The target was a DUF433 domain-containing protein, and the binder was an antibody Fv made of a heavy and a light variable domain.

Target sequence: MARRSCYAEAVEETMTDQSLLERITAQAEIMDGKPVVRGTRLTVPFLLGLLAHGATVDEILEEYEGLTREDIQACLLFASRSLEQTSFLPSVREAI

Starting Fv: VH: EVQLLESGGDLIQPGGSLRLSCAASGVTIKGRFMSWVRQAPGKGLEWVSIIYKDDDTYYADSVKGRFTISRDNSKNTLYLQMHSLRAEDTAVYYCARGLAPFVLHVWGKGTTVTVSS VL: DIVMTQSPSFLSASVGDRVTITCRASQGNDFLTAWYQQKPGKAPKLLIQAADIRRSGVPSRFSGSGSGTEFTLTISSLQPEDFATYYCQQGYSGLGTFGQGTKVEIK

In silico complex, binder last:
Amino acid sequence: MARRSCYAEAVEETMTDQSLLERITAQAEIMDGKPVVRGTRLTVPFLLGLLAHGATVDEILEEYEGLTREDIQACLLFASRSLEQTSFLPSVREAI
Amino acid sequence: EVQLLESGGDLIQPGGSLRLSCAASGVTIKGRFMSWVRQAPGKGLEWVSIIYKDDDTYYADSVKGRFTISRDNSKNTLYLQMHSLRAEDTAVYYCARGLAPFVLHVWGKGTTVTVSS
Amino acid sequence: DIVMTQSPSFLSASVGDRVTITCRASQGNDFLTAWYQQKPGKAPKLLIQAADIRRSGVPSRFSGSGSGTEFTLTISSLQPEDFATYYCQQGYSGLGTFGQGTKVEIK
Repeated sequence: MARRSCYAEAVEETMTDQSLLERITAQAEIMDGKPVVRGTRLTVPFLLGLLAHGATVDEILEEYEGLTREDIQACLLFASRSLEQTSFLPSVREAI
Repeated sequence: EVQLLESGGDLIQPGGSLRLSCAASGVTIKGRFMSWVRQAPGKGLEWVSIIYKDDDTYYADSVKGRFTISRDNSKNTLYLQMHSLRAEDTAVYYCARGLAPFVLHVWGKGTTVTVSS
Repeated sequence: DIVMTQSPSFLSASVGDRVTITCRASQGNDFLTAWYQQKPGKAPKLLIQAADIRRSGVPSRFSGSGSGTEFTLTISSLQPEDFATYYCQQGYSGLGTFGQGTKVEIK
């Protein structure tokens, strides 16, 4: 009982993070290799830019049919992981 | 489905006043970026005014001091109050909505204002 | 104060041609750029935002590129239904500015 419970929690946490990051892809043929939500041409910087200008997650999901809350979470997680390795490399654009 | 419907366009003499309305359906306008854009006959698009999510307002120089953008959240309606109208204000006036400032995802059909003596 | 220059003001092209329309802004933010299509008697329609993000339902022959100070709209293979006027837009410091428009005629 306790061993199954501990194993299930560890597997769930690992699978959740892995499944979120797998939602982000970068292929040279799509948006010049910029990170996008898989199956779309919506870039991680674009979706985060919507949040930065005050859009809520629900407003984004209403506007972009086919996106999920997990897709937005994946954008945030991807950006978080990338910032640990980088500060203002060429992929970052100047804000207003 | 989000729809914007403008009304209140009319024929009016120079110096007159007019209030345009934009009724929204399918979404609330509270906490949204809403804009007025106009187009004179045979001319290009001209941004007129924007109300930000936090109700801050901005105006093109050509209308500052004469036009006021506002909204009534209880009626889900955007307004453009126009005073001291001039012949050059003659245009179709569009209401528009976006998730970010100035980028206009949804447009109304427009309402026509004609200022003529 | 944004100075916007959209070029060309007018172009005539054949079905299947590649068409490029350019907008230059004296100041700009990539995120607040947009391209609109307007057909006679209709409201404008958003095609591209944030320099290169195509709006859902817009045909893949439309693409955008560039920056907040120089950005382009490309139609890779012009179709008869693409007869329209195209406008760029830039937002900066609480001001929105449209380009003067490009009227596209199909030969």

The site centered on a helical surface of the target, where Phe46, Gly49, Leu50 and His53 formed a largely nonpolar patch beside a stretch containing Ile60 and the acidic Glu59, Glu62 and Glu63. Loop residues Met31, Lys34, Arg41 to Thr43, Gly54 to Thr56 and Tyr64 bordered it.

All structures and binding effects described here were computed, and none was measured. Each mutant was built on, and compared with, the best design up to that point, called the template. Numbering runs sequentially along each chain rather than by an antibody scheme.

## Mutant 1: light 29

The replacement p.Asn29Asp put a negative charge in light CDR1, where the asparagine had no stable contact with the target. The mutant ranked higher than the starting design and became the template. The aspartate made no stable contact in this model either, so the contacts did not explain the gain.

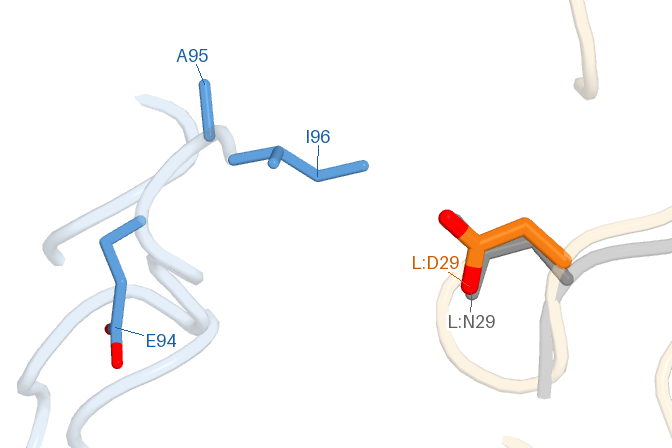
Light p.Asn29Asp with target Glu94, Ala95 and Ile96, showing the old side chain in gray, the new one in orange and the target's residues in blue. Throughout, dashed lines are the polar contacts of just the one model drawn; the text follows the consensus of the predictions, so the two can differ.

## Mutant 2: heavy 33

In heavy CDR1, p.Phe33Gly removed a ring that only grazed target His53. The ranking was essentially unchanged, and the template was kept. Glycine had no lasting contact with the target, which suggested that the ring's marginal contact had been worth little.

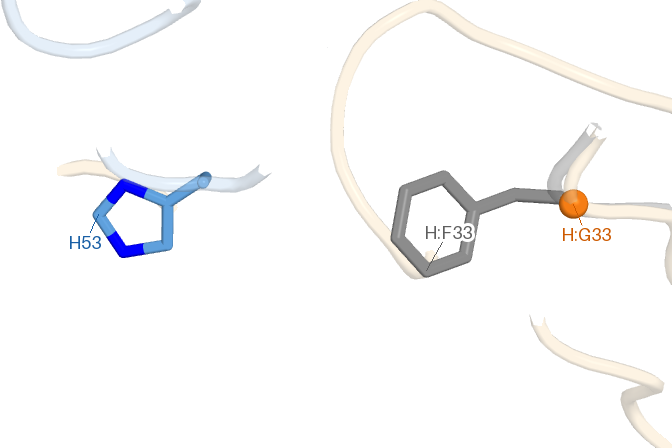
Heavy p.Phe33Gly with target His53.

## Mutant 3: heavy 26

Heavy p.Gly26Arg placed a long, basic side chain at a CDR1 position that had just brushed target Glu62. The calculation favored neither design, so the arginine was not retained. It formed no salt bridge or other steady contact. A positive charge near an acidic surface apparently added little without a partner.

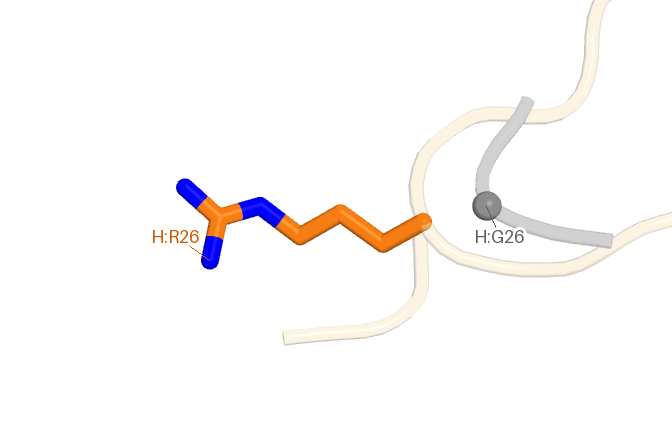
Heavy p.Gly26Arg, with no target residue near enough to be drawn.

## Mutant 4: heavy 99

Heavy Leu99, in CDR3, packed against target Leu50, Glu59, Ile60 and Glu63, and p.Leu99Tyr exchanged it for a ring bearing a hydroxyl. Predicted affinity was far lower, and leucine stayed. The mutant could not be placed on the target with confidence, so its contacts were unknown. One plausible reading was that the longer, rigid side chain did not fit the space that leucine filled.

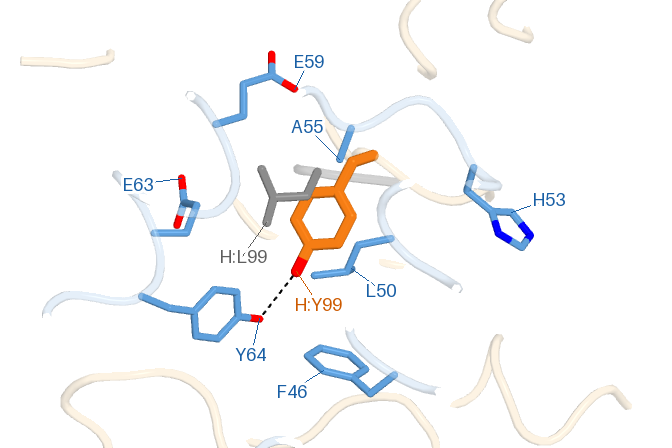
Heavy p.Leu99Tyr with target Phe46, Leu50, His53, Ala55, Glu59, Glu63 and Tyr64.

## Mutant 5: heavy 100

At the neighboring CDR3 position, heavy p.Ala100Ile enlarged a side chain that had no consistent contact with the target. This mutant scored above the template and replaced it. The isoleucine packed on target Leu50 and His53. Elsewhere, heavy Phe33 gained contact with target Gly54, and light Leu32 with target His53. The branched aliphatic side chain probably covered nonpolar surface that alanine was too short to reach.

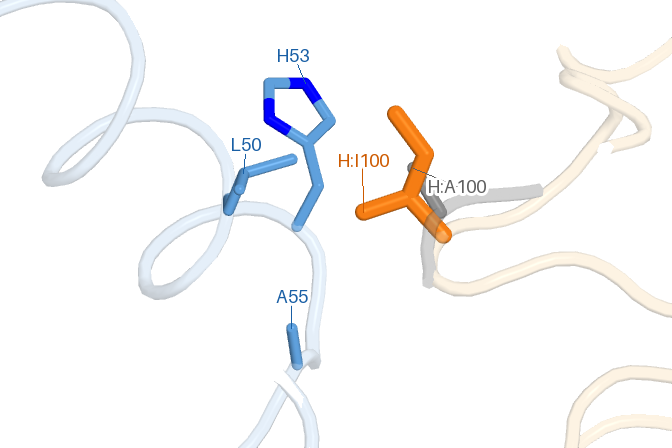
Heavy p.Ala100Ile with target Leu50, His53 and Ala55.

## Mutant 6: heavy 105, light 30 and 54

This mutant combined heavy p.His105Thr in CDR3 with light p.Asp30Ser in CDR1 and light p.Arg54Leu in CDR2. In the template, heavy His105 packed on target Glu63, light Asp30 had no steady contact, and light Arg54 lay close to the like charge of target Arg41. The combination was favored by the calculation, and all three replacements were carried forward.

Heavy Thr105 both packed on and hydrogen-bonded to target Glu63, while light Ser30 and Leu54 made no stable contacts. Light Arg55 gained packing on that glutamate, although heavy Phe33 lost target Gly54 and heavy Pro101 lost target His53. The hydroxyl's hydrogen bond and relief of the arginine repulsion were both plausible contributors, but no single replacement could be credited.

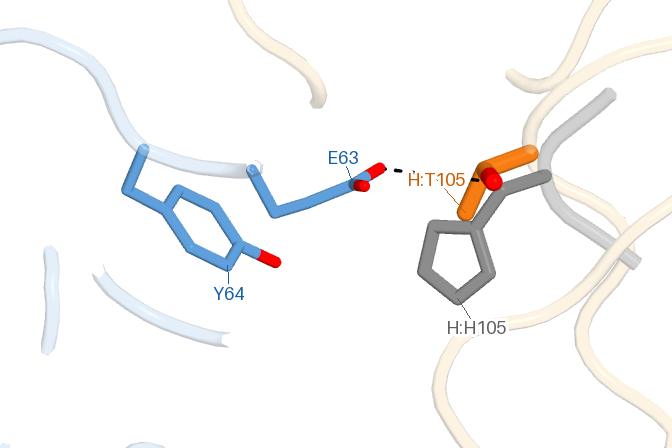
Heavy p.His105Thr with target Glu63 and Tyr64.

## Mutant 7: heavy 56 and 105, light 96

Heavy p.Asp56Ser in CDR2 and light p.Gly96Trp in CDR3 altered positions with no steady target contact. They came with heavy p.Thr105His, which changed the threonine that packed on and hydrogen-bonded to target Glu63. The mutant ranked lower and was set aside.

Heavy His105 kept the packing without the hydrogen bond, and light Arg55 no longer packed on target Glu63. Neither the serine nor the tryptophan engaged the target. Poorer contact around the glutamate may have been responsible, though indirect effects of the other two replacements could not be excluded.

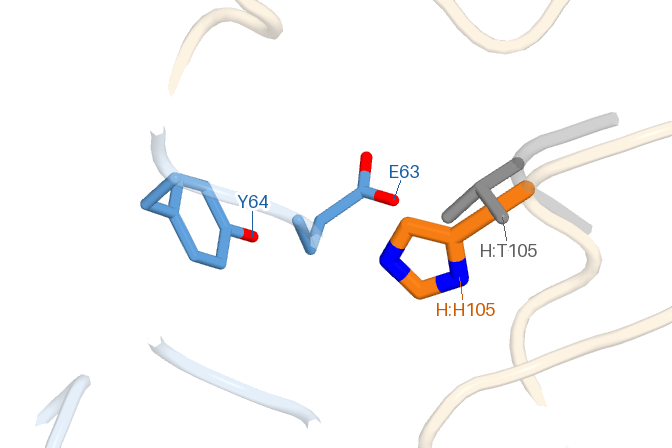
Heavy p.Thr105His with target Glu63 and Tyr64.

## Mutant 8: light 31

Light Phe31, in CDR1, lay across target Phe46, Gly49, Leu50 and His53, and p.Phe31Asn made it smaller and polar. The mutant scored about level with the template, which remained in place. Asparagine packed only on target His53, and heavy Thr105 lost its hydrogen bond to target Glu63. The contacts did not explain why these losses cost so little, but the ring itself was evidently not essential.

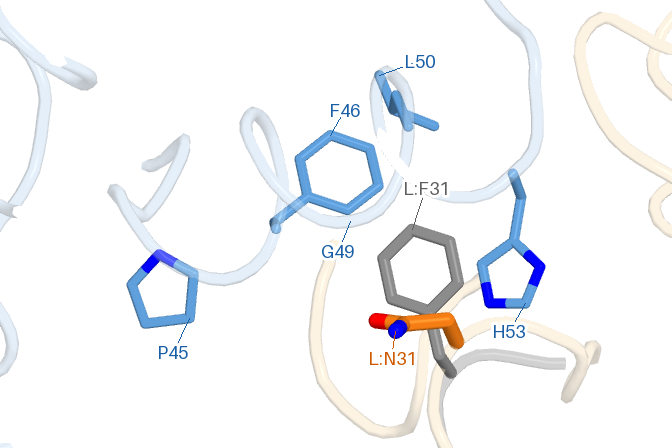
Light p.Phe31Asn with target Pro45, Phe46, Gly49, Leu50 and His53.

## Mutant 9: heavy 99

Heavy p.Leu99Trp introduced the largest aromatic side chain where leucine now packed on target Leu50, Ala55, Glu59 and Glu63. It was strongly disfavored by the calculation and was dropped.

Tryptophan kept those contacts, reached target Ile60 and Tyr64, and hydrogen-bonded to Glu63. However, heavy Ile100 lost its packing on target His53, and heavy Thr105 lost its hydrogen bond to target Glu63. As with tyrosine, the ring was probably too bulky, and here it seemed to make its contacts at the expense of the rest of the loop.

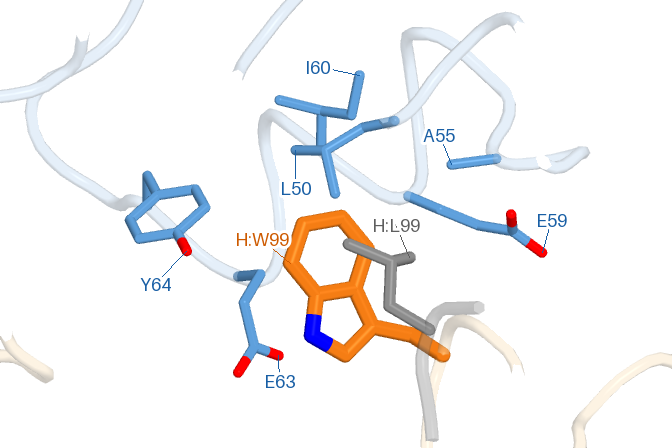
Heavy p.Leu99Trp with target Leu50, Ala55, Glu59, Ile60, Glu63 and Tyr64.

## Mutant 10: light 52

In light CDR2, p.Asp52Leu replaced an aspartate that packed on target Met31 and formed a salt bridge with target Lys34. Predicted affinity was about the same, and the aspartate was kept. Leucine made only glancing contact with either residue. The salt bridge may have been worth little because it lay at the edge of the site, where water competes for charged groups.

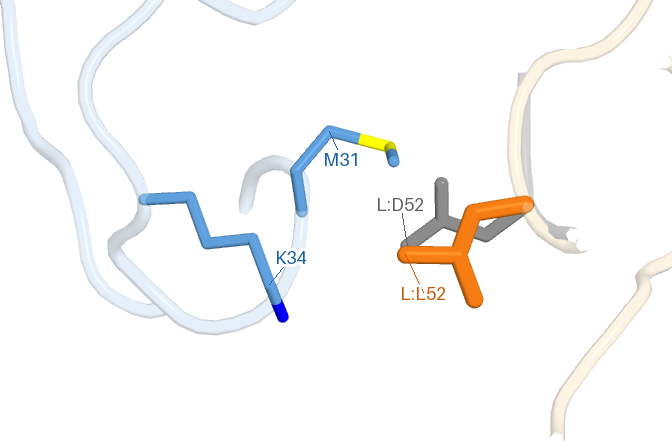
Light p.Asp52Leu with target Met31 and Lys34.

## Mutant 11: light 31

Light p.Phe31Met put a flexible, nonpolar side chain in place of the ring lying on target Phe46, Gly49, Leu50 and His53. The mutant was superior by the score and became the template. Methionine packed on the same residues, and heavy Lys53 gained packing on target Gly54. It may have followed the helix surface more closely than the rigid ring did, while keeping the nonpolar coverage that asparagine had given up.

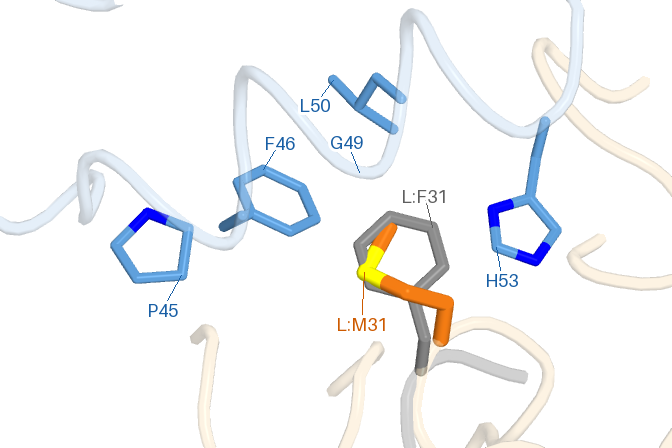
Light p.Phe31Met with target Pro45, Phe46, Gly49, Leu50 and His53.

## Mutant 12: light 29, 52 and 53

The light chain received p.Asp29Asn, p.Asp52Ile and p.Ile53Asp together. In this template, light Asp29 hydrogen-bonded to target His53, light Asp52 contacted target Met31 and paired with Lys34, and light Ile53 packed on target Phe46. The mutant scored far below the template, and none of the replacements was kept.

Light Asn29 preserved the hydrogen bond, light Ile52 packed only on target Lys34, and light Asp53 sat against target Phe46. Heavy Lys53 lost its packing on target Gly54. Pressing a carboxylate onto a nonpolar ring was a likely cost, especially as leucine had been tolerated at light 52. However, the mutant also reversed the earlier gain at light 29, and the effects could not be separated.

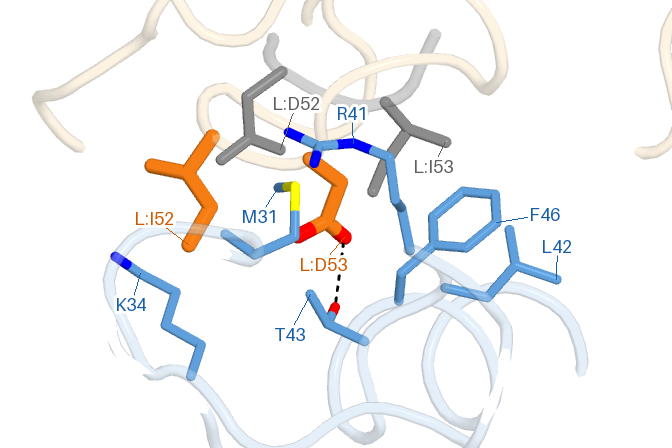
Light p.Ile53Asp and p.Asp52Ile with target Met31, Lys34, Arg41, Leu42, Thr43 and Phe46.

## Mutant 13: light 53

Light p.Ile53Leu moved only the branch point of the CDR2 side chain that packed on target Phe46. The mutant was inferior by the score, so isoleucine remained. Leucine still packed on target Phe46 and also reached Leu42, but light Asp52 lost its packing on target Met31, as did heavy Lys53 on target Gly54. Shape appeared to matter here as well as nonpolar character, perhaps because isoleucine held the loop in a better position.

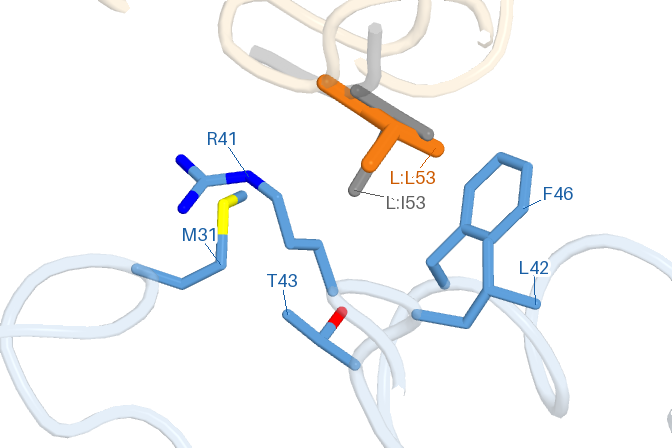
Light p.Ile53Leu with target Met31, Arg41, Leu42, Thr43 and Phe46.

## Mutant 14: heavy 99 and 105, light 29

Heavy p.Leu99Phe and p.Thr105Arg were combined with light p.Asp29Tyr. Beforehand, heavy Leu99 packed on target Leu50, Ala55, Glu59, Ile60 and Glu63, heavy Thr105 hydrogen-bonded to target Glu63, and light Asp29 hydrogen-bonded to target His53. The mutant ranked much lower and was discarded.

Heavy Phe99 kept leucine's partners except target Ile60, and light Tyr29 both hydrogen-bonded to and packed on target His53. Heavy Arg105 packed on target Glu63 and formed a salt bridge with it, while light Arg55 lost its own bridge to that glutamate. The loss matched those seen with other rings at heavy 99, but competition between the arginines or the change at light 29 could also have contributed.

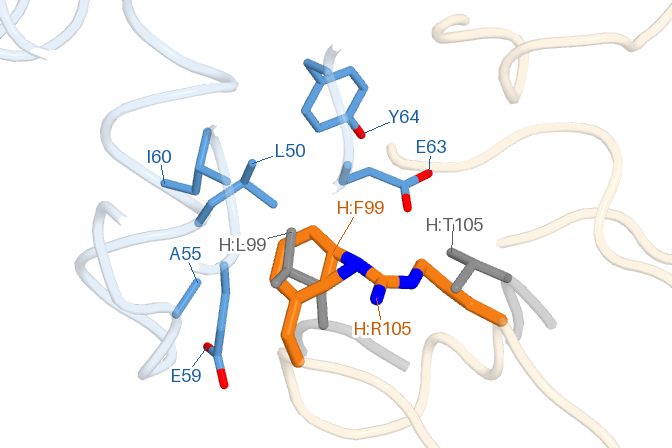
Heavy p.Leu99Phe and p.Thr105Arg with target Leu50, Ala55, Glu59, Ile60, Glu63 and Tyr64.

## Mutant 15: heavy 32

Heavy p.Arg32Lys kept the positive charge of a CDR1 residue that packed on target Glu59 and formed salt bridges with Glu59 and Glu62. The calculation found little difference, and arginine was retained. Lysine only skimmed target Glu59, and heavy Leu99 lost its packing on target Leu50. The specific bridges seemed dispensable, possibly because a nearby positive charge was enough.

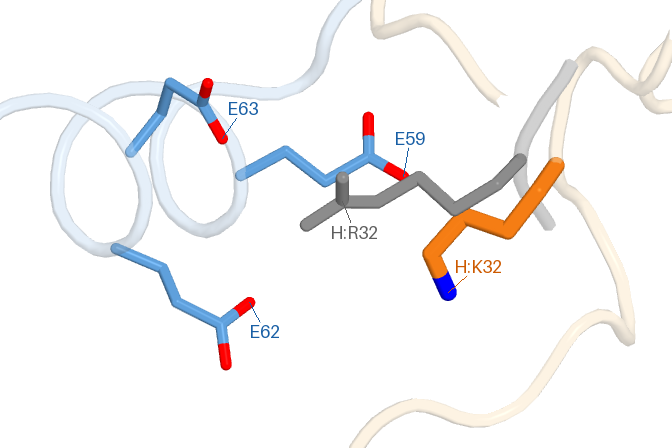
Heavy p.Arg32Lys with target Glu59, Glu62 and Glu63.

## The resulting design

Mutant 11 was the best design overall. It ranked far higher than the starting Fv, and its interface was predicted with confidence. It carried heavy p.Ala100Ile and p.His105Thr, and light p.Asn29Asp, p.Asp30Ser, p.Phe31Met and p.Arg54Leu.

Final Fv: VH: EVQLLESGGDLIQPGGSLRLSCAASGVTIKGRFMSWVRQAPGKGLEWVSIIYKDDDTYYADSVKGRFTISRDNSKNTLYLQMHSLRAEDTAVYYCARGLIPFVLTVWGKGTTVTVSS VL: DIVMTQSPSFLSASVGDRVTITCRASQGDSMLTAWYQQKPGKAPKLLIQAADILRSGVPSRFSGSGSGTEFTLTISSLQPEDFATYYCQQGYSGLGTFGQGTKVEIK

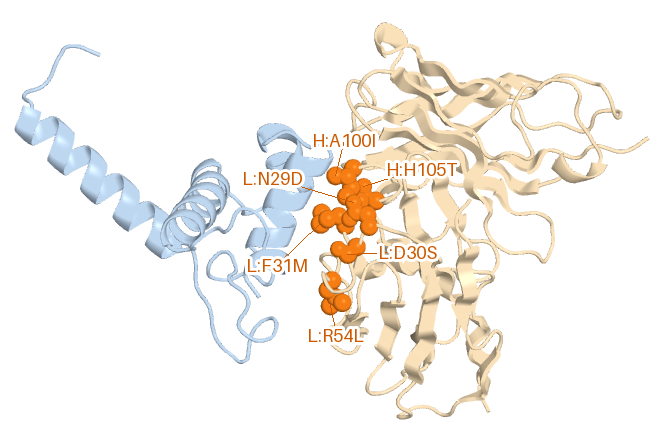
The whole final complex, with the target in pale blue, the binder in pale orange and the side chains that differ from the start as orange spheres.

## What the target asked of a binder

The predictions favored closely fitting, nonaromatic, nonpolar side chains over target Phe46, Gly49, Leu50, His53 and Ile60. These were leucine at heavy 99, isoleucine at heavy 100 and light 53, and methionine at light 31. Aspartate was preferred to asparagine at light 29, although both could hydrogen-bond to target His53.

The favored design met the acidic stretch with positive charges and hydrogen-bond donors. Heavy Arg32 and Lys53 paired with target Glu59, while heavy Arg97, heavy Thr105 and light Arg55 engaged target Glu63. Light Gln49 also hydrogen-bonded to target Tyr64. Of these binder residues, only heavy Arg32 was varied alone, and lysine served about as well. The salt bridge from light 52 mattered little, as did the replacements at heavy 26 and 33.

The predictions argued most strongly against aromatic rings at heavy 99, and also against leucine at light 53. Combined mutants suggested, less firmly, avoiding an acid against target Phe46, a positive charge beside target Arg41, and histidine or arginine at heavy 105. Added contacts did not ensure higher predicted affinity when neighboring residues lost theirs.